# Mutating a minibinder against a putative Flavobacteriaceae endonuclease

The target, a putative endonuclease from Flavobacteriaceae: MPYVYILSNPRRTTLYINFTQDIDTCLAAHRAGTESPFTKKYILVHLIYFEPFEKIETAQARARQLKNWHRAWKWNLIMAANPKLRALSTTDAEPSSASQPYTL

The starting minibinder, 91 residues long: QSVLEKGEYSEKNISEKRLVRILREAKVSESNIKKILEIARSDPNGKLELYIGPLNDKYLSIEVDIYVKGIAKSFQFAYDLKERKAELIQQ

Predicted structure:
Amino acid sequence: MPYVYILSNPRRTTLYINFTQDIDTCLAAHRAGTESPFTKKYILVHLIYFEPFEKIETAQARARQLKNWHRAWKWNLIMAANPKLRALSTTDAEPSSASQPYTL
Amino acid sequence: QSVLEKGEYSEKNISEKRLVRILREAKVSESNIKKILEIARSDPNGKLELYIGPLNDKYLSIEVDIYVKGIAKSFQFAYDLKERKAELIQQ
């Protein structure tokens, strides 16, 4: 299932926005450092937001759209769904877990 | 004091001259500085915003937001506090 997902660092100062066909495999690859040297190097591995899609092309277009949003709008979108900015889990197929609320 | 030494800083409506000075101090590539300015100048009412904050103990996050004609373009850099240079991590 296609997803748009947003990763952040522990301090919640940086967003990494992308899309994937398989979110569980993709997140595991980020943590292992095999998906992006930047997310490994800067510890951008906490999932704080995701959106499901039926088609990969739609997920890709959404990721591009979000990258073109004003900073405040991106953070407001995330906080509307995840007000404590918790690290989310996809093991239950729903965003239900949190580790740390953290702002700025 | 340099904004890079403060480690946390934000400025809306930053001037091009001030932004370029800060990015050069951070050793952001001239190619990326040129791209940022070209986008900002595509709209005579274009606005620049700068956000700096801790990425982790070794790096600062430097985000440049460019607001033109109702959309934003964002450049995200990591500034190495020890090596005193930045690399682009996303745009």
């Amino acid at each position: 299932m296609p997803y748009v997902y947003i990763l952040s660092n522990p301090r919640r100062t940086t967003l990494y926005i992308n899309f994937t066909q398989d979110i569980d495999t993709c997140l595991a690859a980020h943590r292992a450092g095999t998906e992006s040297p930047f997310t490994k190097k800067y510890i951008l591995v906490h999932l704080i937001y995701f959106e499901p899609f039926e088609k990969i092309e739609t997920a890709q277009a959404r990721a591009r759209q979000l990258k073109n949003w004003h900073r405040a709008w991106k953070w407001n979108l995330i906080m509307a769904a995840n007000p404590k900015l918790r690290a989310l889990s996809t093991t239950d197929a729903e965003p239900s877990s949190a580790s740390q609320p953290y702002t700025l | 004091q340099s904004v890079l030494e403060k480690g946390e800083y934000s400025e809306k409506n930053i001037s091009e001259k001030r932004l370029v000075r800060i990015l050069r101090e951070a050793k952001v590539s001239e190619s990326n500085i040129k791209k940022i300015l070209e986008i900002a100048r595509s709209d005579p009412n274009g606005k620049l915003e700068l956000y700096i904050g801790p990425l982790n103990d070794k790096y600062l996050s430097i985000e440049v937001d460019i607001y033109v004609k109702g959309i934003a373009k964002s450049f995200q850099f990591a500034y190495d506090l020890k090596e005193r240079k930045a690399e682009l991590i996303q745009q």

The site includes the target strand from T14 to I17, loop residues N9, R11 and T13, a patch formed by F38, K41, Y42 and L44, and a largely basic stretch from K67 to K74. The binder meets it mainly with strands 2 to 5.

All structures here, and all verdicts on whether binding improves, weakens or holds, come from computation rather than measurement. Each design is made from and compared with the template, the best design so far. Mutations are always in the binder.

## L55->S + E87->K

Q: What does L55->S + E87->K do to the starting design?

A: Predicted affinity falls steeply. On strand 2, serine still hydrogen-bonds to target N9 but loses leucine's packing against N9 and Y42. On strand 5, lysine gives up glutamate's salt bridge to target K41 and hydrogen bond to Y42, and may repel K41. Either mutation could be responsible.

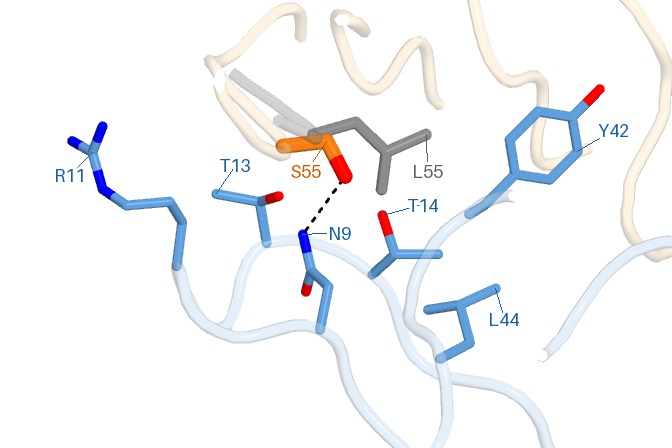
L55->S, with the old side chain gray, the new one orange, and target N9, R11, T13, T14, Y42 and L44 blue. Dashes in these pictures mark polar contacts in a single prediction; the discussion ignores those that don't recur across predictions.

## I71->Y + Q76->I

Q: How does I71->Y + Q76->I, on strand 4, fare?

A: It outperforms the start in silico and becomes the template. Position 71 only grazes target N68, before and after, while I76 adds a faint contact with target L15 to that with T14. Elsewhere, binder S74 gains a hydrogen bond to target K74, and binder Q90 one to the backbone of target I17. The benefit may be indirect, and neither mutation can be singled out.

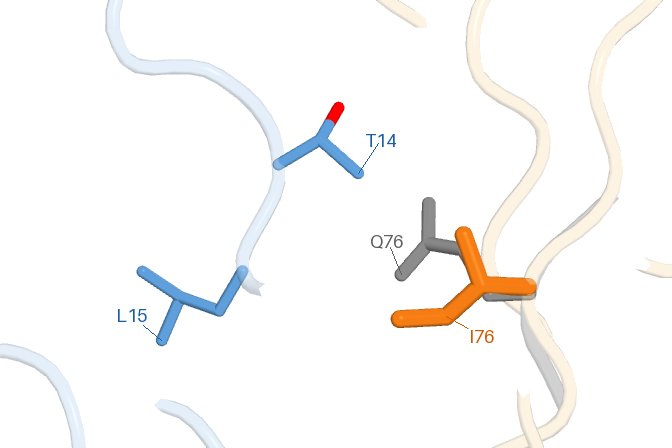
Q76->I beside target T14 and L15.

## P54->I + E63->W

Q: What follows from P54->I + E63->W?

A: The pair is predicted to be neutral, so the template stays. I54, on strand 2, keeps the packing on target R11 and the backbone hydrogen bond to T13. On strand 3, tryptophan trades the salt bridge with target R71 for packing on T14, L15 and R71 and a hydrogen bond to the T13 backbone. Gains and losses may cancel.

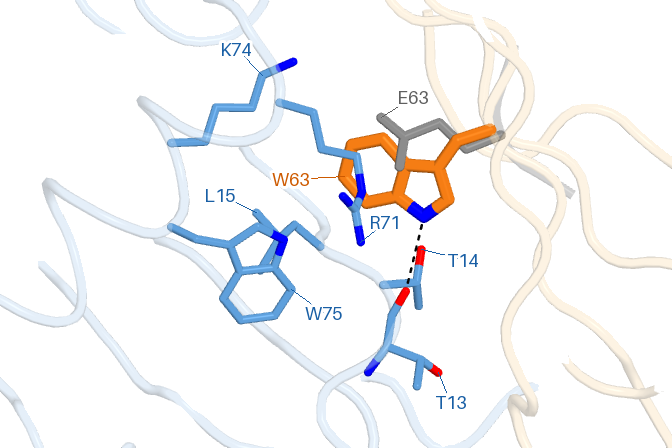
E63->W among target T13, T14, L15, R71, K74 and W75.

## S61->A + Y71->K

Q: How does S61->A + Y71->K compare with the template?

A: It underperforms in silico. Alanine, on strand 3, lacks the hydroxyl that bonded to target T14, and binder S74 loses its bond to target K74. K71 only brushes target N68, as tyrosine did, though its positive charge may suit this basic stretch poorly.

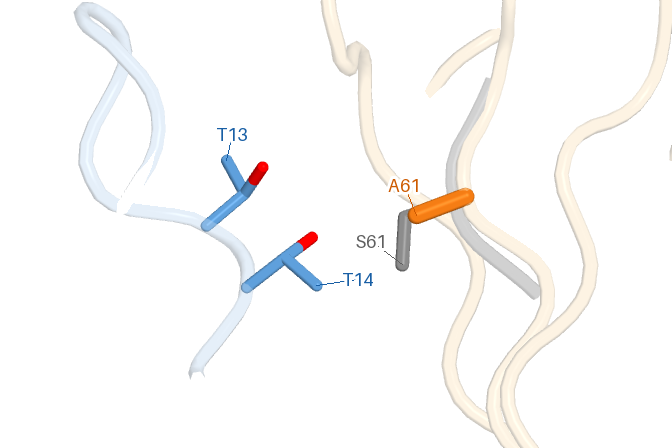
S61->A next to target T13 and T14.

## I89->V + Q90->L

Q: What happens on strand 5 with I89->V + Q90->L?

A: Predicted affinity falls. Valine still rests on target F38 and Y42. Leucine lies against target Y16 and F38 but cannot make glutamine's hydrogen bond to the I17 backbone. Binder E87 also stops packing on target F38 and Y42, so the cost may extend beyond the mutated residues.

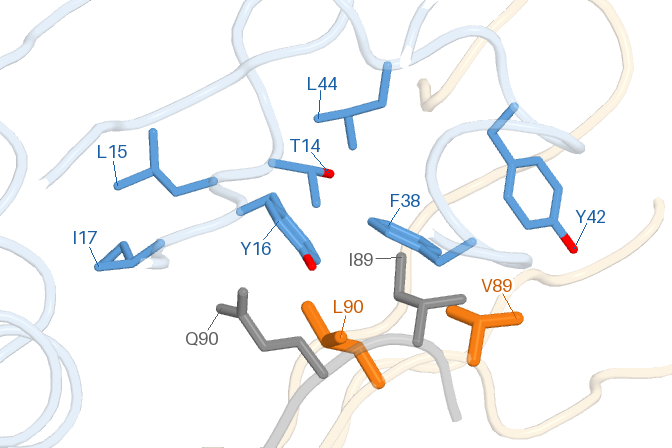
I89->V + Q90->L with target T14 to I17, F38, Y42 and L44.

## A72->G + L88->V

Q: What is the effect of A72->G + L88->V?

A: It is predicted to destabilize the complex greatly. Binder A72, on strand 4, makes a backbone-to-backbone hydrogen bond with target N68 and packs against H70. Glycine loses both, perhaps because its flexibility loosens the strand. Position 88 hardly reaches target F38 with either side chain, but its contribution cannot be excluded.

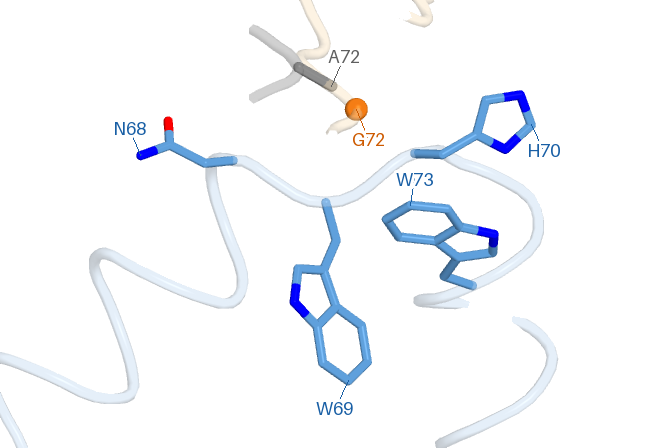
A72->G near target N68, W69, H70 and W73.

## L55->I + E87->F

Q: Where does L55->I + E87->F leave the design?

A: It underperforms by a wide margin in silico. Isoleucine keeps leucine's contacts with target N9 and Y42 but not those with T14 and L44. Phenylalanine meets target F38 yet cannot supply the salt bridge to K41 or the hydrogen bond to Y42. Both the altered branching and the missing carboxylate may matter.

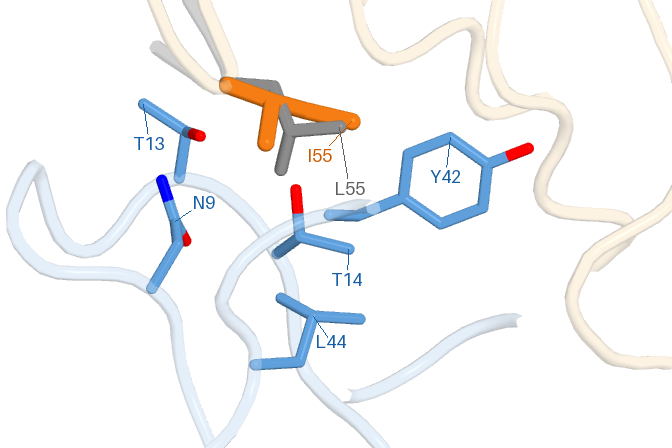
L55->I amid target N9, T13, T14, Y42 and L44.

## I76->L + E87->D

Q: What comes of I76->L + E87->D?

A: This pair is predicted to be strongly deleterious. L76 settles against target T14, but D87 loses the salt bridge to target K41, the hydrogen bond to Y42 and the packing on F38. Aspartate has the same charge with one methylene fewer, which suggests that reach matters here.

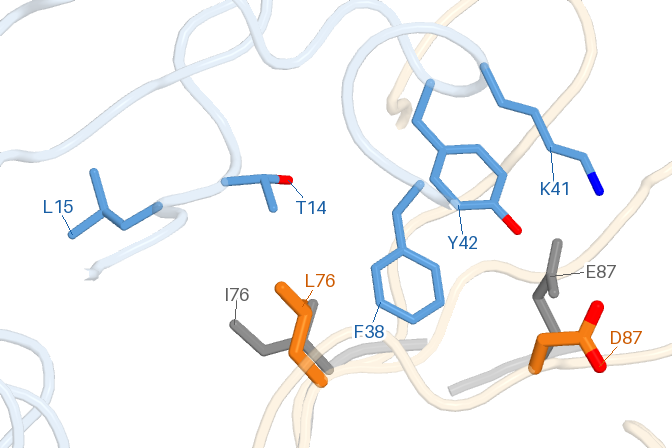
I76->L + E87->D with target T14, L15, F38, K41 and Y42.

## N56->S

Q: What does N56->S do on strand 2?

A: Predicted affinity rises, and this design becomes the template. Asparagine skims target Y42 and I43, whereas serine skims R11. Binder S61 loses its hydrogen bond to target T14, which therefore seems dispensable. The contacts do not explain the gain.

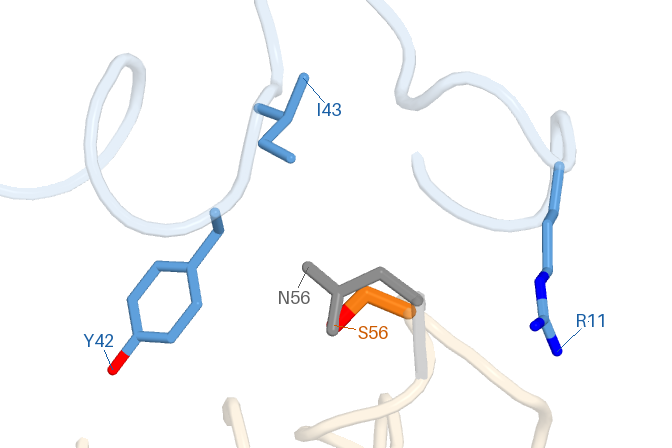
N56->S with target R11, Y42 and I43.

## E63->P

Q: How does strand 3 take E63->P?

A: The mutation is predicted to destabilize the complex. The salt bridge and packing with target R71 disappear, as does the bond from binder S74 to target K74. Unlike tryptophan earlier, proline offers little replacement contact, and its lack of a backbone NH may disturb the strand.

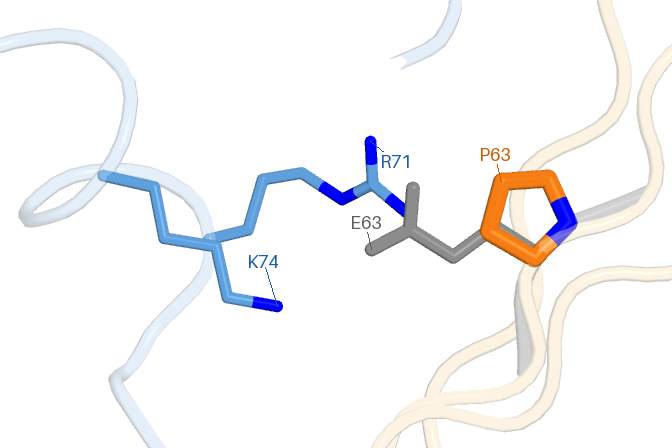
E63->P facing target R71 and K74.

## Q90->A

Q: What happens with Q90->A?

A: Predicted affinity holds steady, and the template is unchanged. Alanine gives up hydrogen bonds to the backbone of target L15 and I17, along with packing on Y16. Those bonds may barely repay the cost of shedding water, or new contacts from binder S61 and I76 to target T14 may compensate.

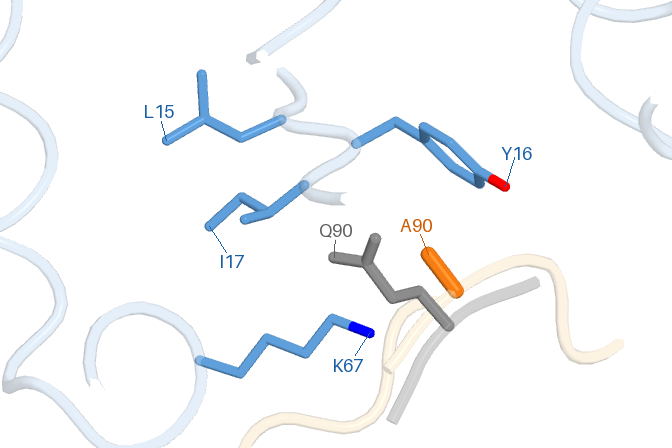
Q90->A alongside target L15, Y16, I17 and K67.

## A78->L

Q: How does A78->L, on strand 4, perform?

A: It falls far behind the template in silico. Leucine contacts target Y42 just as alanine does, but binder E87 loses its packing on that ring. The larger side chain probably crowds a spot already shared by binder L55, Y59, E87 and I89.

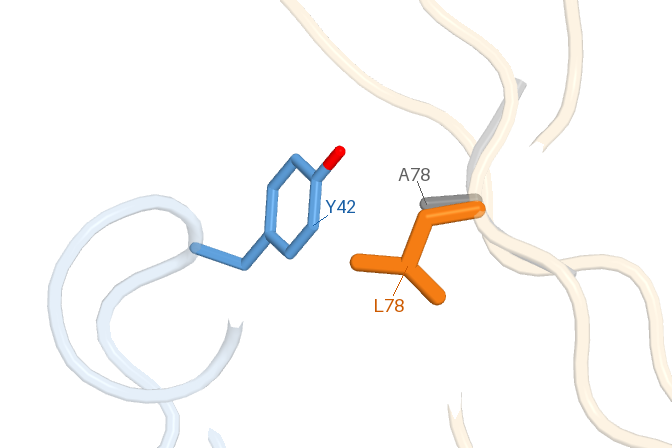
A78->L beside target Y42.

## A72->I + E87->D

Q: What results from A72->I + E87->D?

A: Predicted affinity drops sharply. I72 leans on target H70 but loses the backbone hydrogen bond with N68. This time aspartate keeps the salt bridge to target K41 and the hydrogen bond to Y42, though not the packing on Y42. Those polar links are apparently insufficient to rescue the pair.

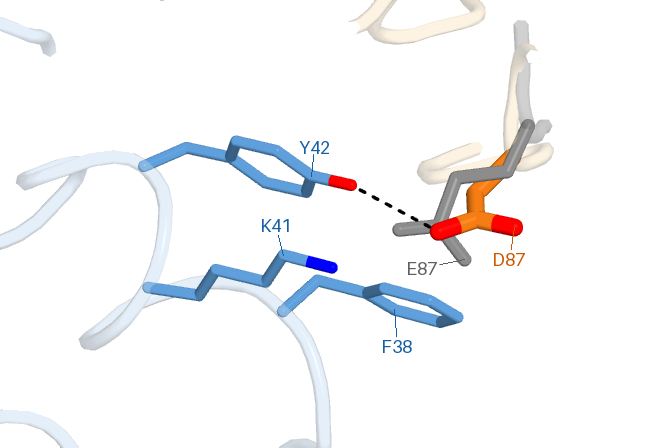
E87->D with target F38, K41 and Y42.

## A72->H

Q: What about A72->H on its own?

A: It is predicted to be deleterious. Histidine packs against target N68, W69 and H70 and hydrogen-bonds to their backbones. However, alanine's backbone-to-backbone bond with N68 is gone, as is the bond from binder S74 to target K74. The original backbone pairing may be worth more than the added contacts.

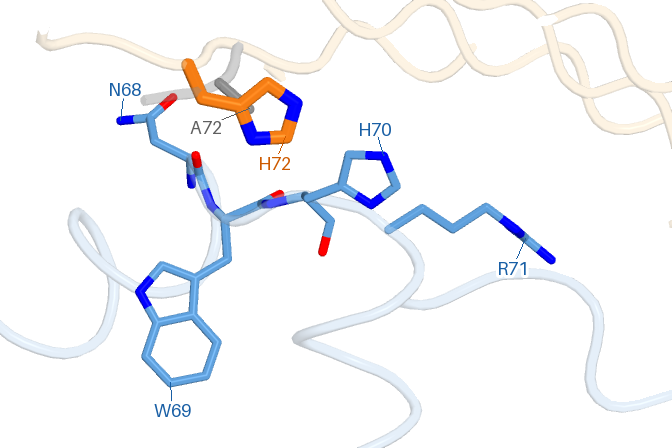
A72->H near target N68, W69, H70 and R71.

## A78->R

Q: How does the complex respond to A78->R?

A: It is predicted to be greatly destabilized. Alanine sits against target Y42, but the arginine design yields no reliable binding arrangement, so its contacts cannot be described. A long, charged side chain plausibly fits poorly here, especially near target K41.

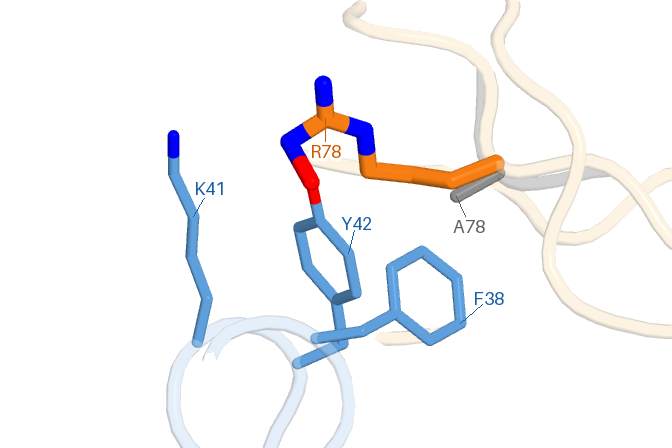
A78->R with target F38, K41 and Y42.

## Y51->Q + Y59->F

Q: What does Y51->Q + Y59->F bring?

A: The design matches the template in silico and is not carried forward. Glutamine, on strand 2, still lies against target R71, and phenylalanine, on strand 3, against target Y42. Neither the ring at 51 nor the hydroxyl at 59 appears essential.

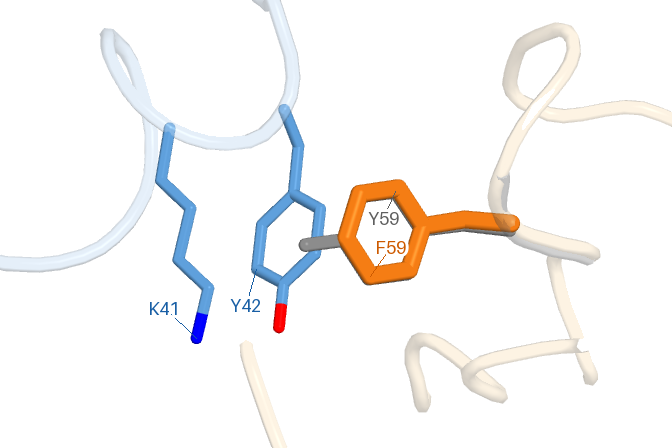
Y59->F next to target K41 and Y42.

## E87->Y

Q: What is the outcome of E87->Y alone?

A: Predicted affinity falls. Tyrosine makes only glancing contact with target Y42, giving up glamutate's salt bridge to K41, hydrogen bond to Y42 and packing on F38 and Y42. With no accompanying mutation, this is the clearest evidence that the glutamate itself matters.

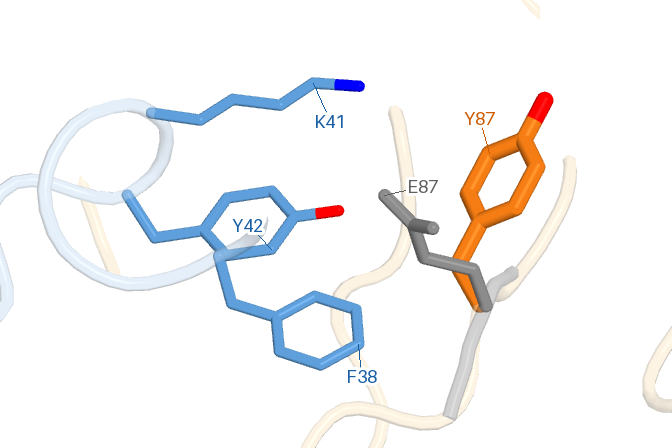
E87->Y facing target F38, K41 and Y42.

## A78->M

Q: How does A78->M fare?

A: It underperforms in silico, though less severely than leucine or arginine. Methionine reaches target T14 as well as Y42, but binder L55 loses its backbone hydrogen bond to target N9 and its packing on T14. A flexible, unbranched, uncharged chain may be easier to accommodate while still displacing its neighbors.

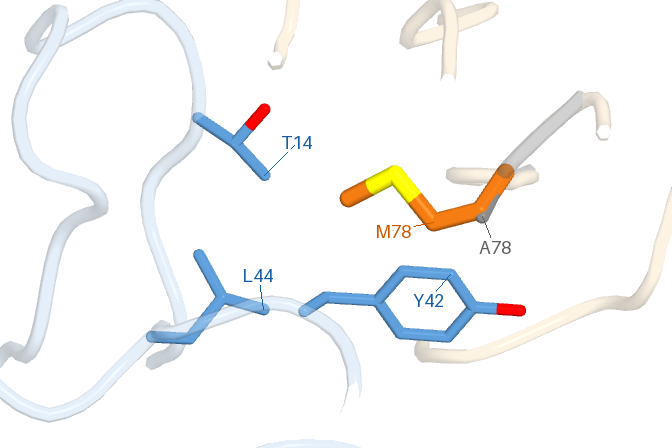
A78->M among target T14, Y42 and L44.

## E87->A + L88->P

Q: What does E87->A + L88->P do to strand 5?

A: The pair is predicted to be highly deleterious. Alanine loses the bonds to target K41 and Y42, and proline, like leucine, scarcely meets target F38. Binder Q90 also loses its packing on target Y16 and its bond to I17, possibly because proline distorts the strand.

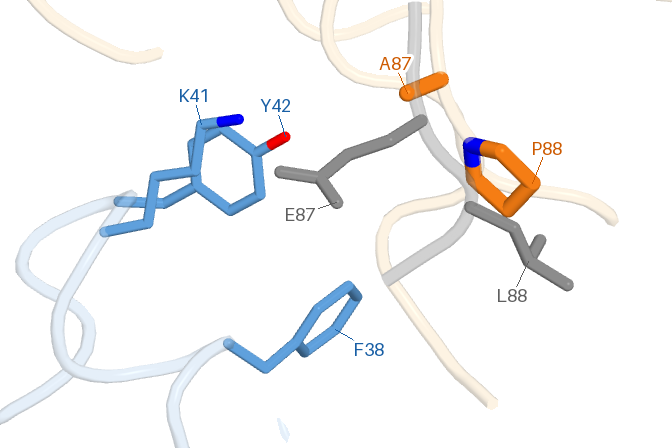
E87->A + L88->P with target F38, K41 and Y42.

## I71->Y + Q76->I + N56->S

The best design carries these three mutations and far outperforms the start in silico. Its sequence: QSVLEKGEYSEKNISEKRLVRILREAKVSESNIKKILEIARSDPNGKLELYIGPLSDKYLSIEVDIYVKGYAKSFIFAYDLKERKAELIQQ

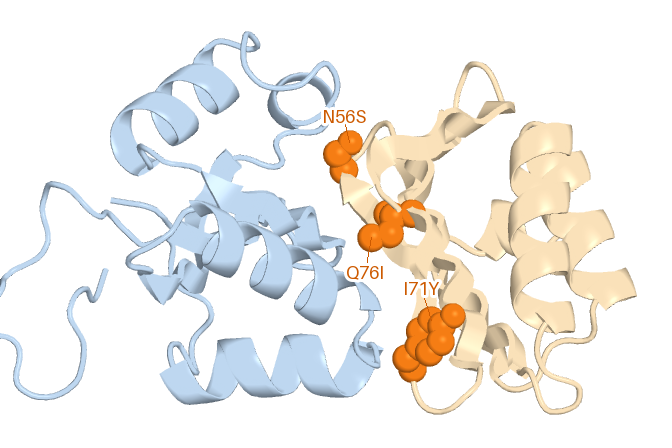
The final complex, with the target pale blue, the binder pale orange, and binder S56, Y71 and I76 as orange spheres.

## What this target wants from a binder

The predictions favor a close fit around target Y42, supplied by binder L55, Y59, A78, E87 and I89. The clearest preferences are a small side chain at 78 and glutamate at 87, which bonds to target K41 and Y42 while packing on F38 and Y42. Leucine at 55 and isoleucine at 89 are the safer choices, although their replacements come only in pairs. Either tyrosine or phenylalanine appears to serve at 59.

Around this patch, the predictions favor alanine at binder position 72, with its backbone paired to target N68. At binder position 63 they favor a side chain that engages target R71, such as glutamate or perhaps tryptophan. Binder P54, L55 and D57 hold the target loop from N9 to T13. Binder S56 and the Y71 and I76 pair are favored despite light contact, whereas well-connected Q90 can shrink to alanine.

The predictions argue against bulk at binder position 78, shortening or removing the acid at 87, replacing A72, and placing proline at 63 or, less certainly, at 88.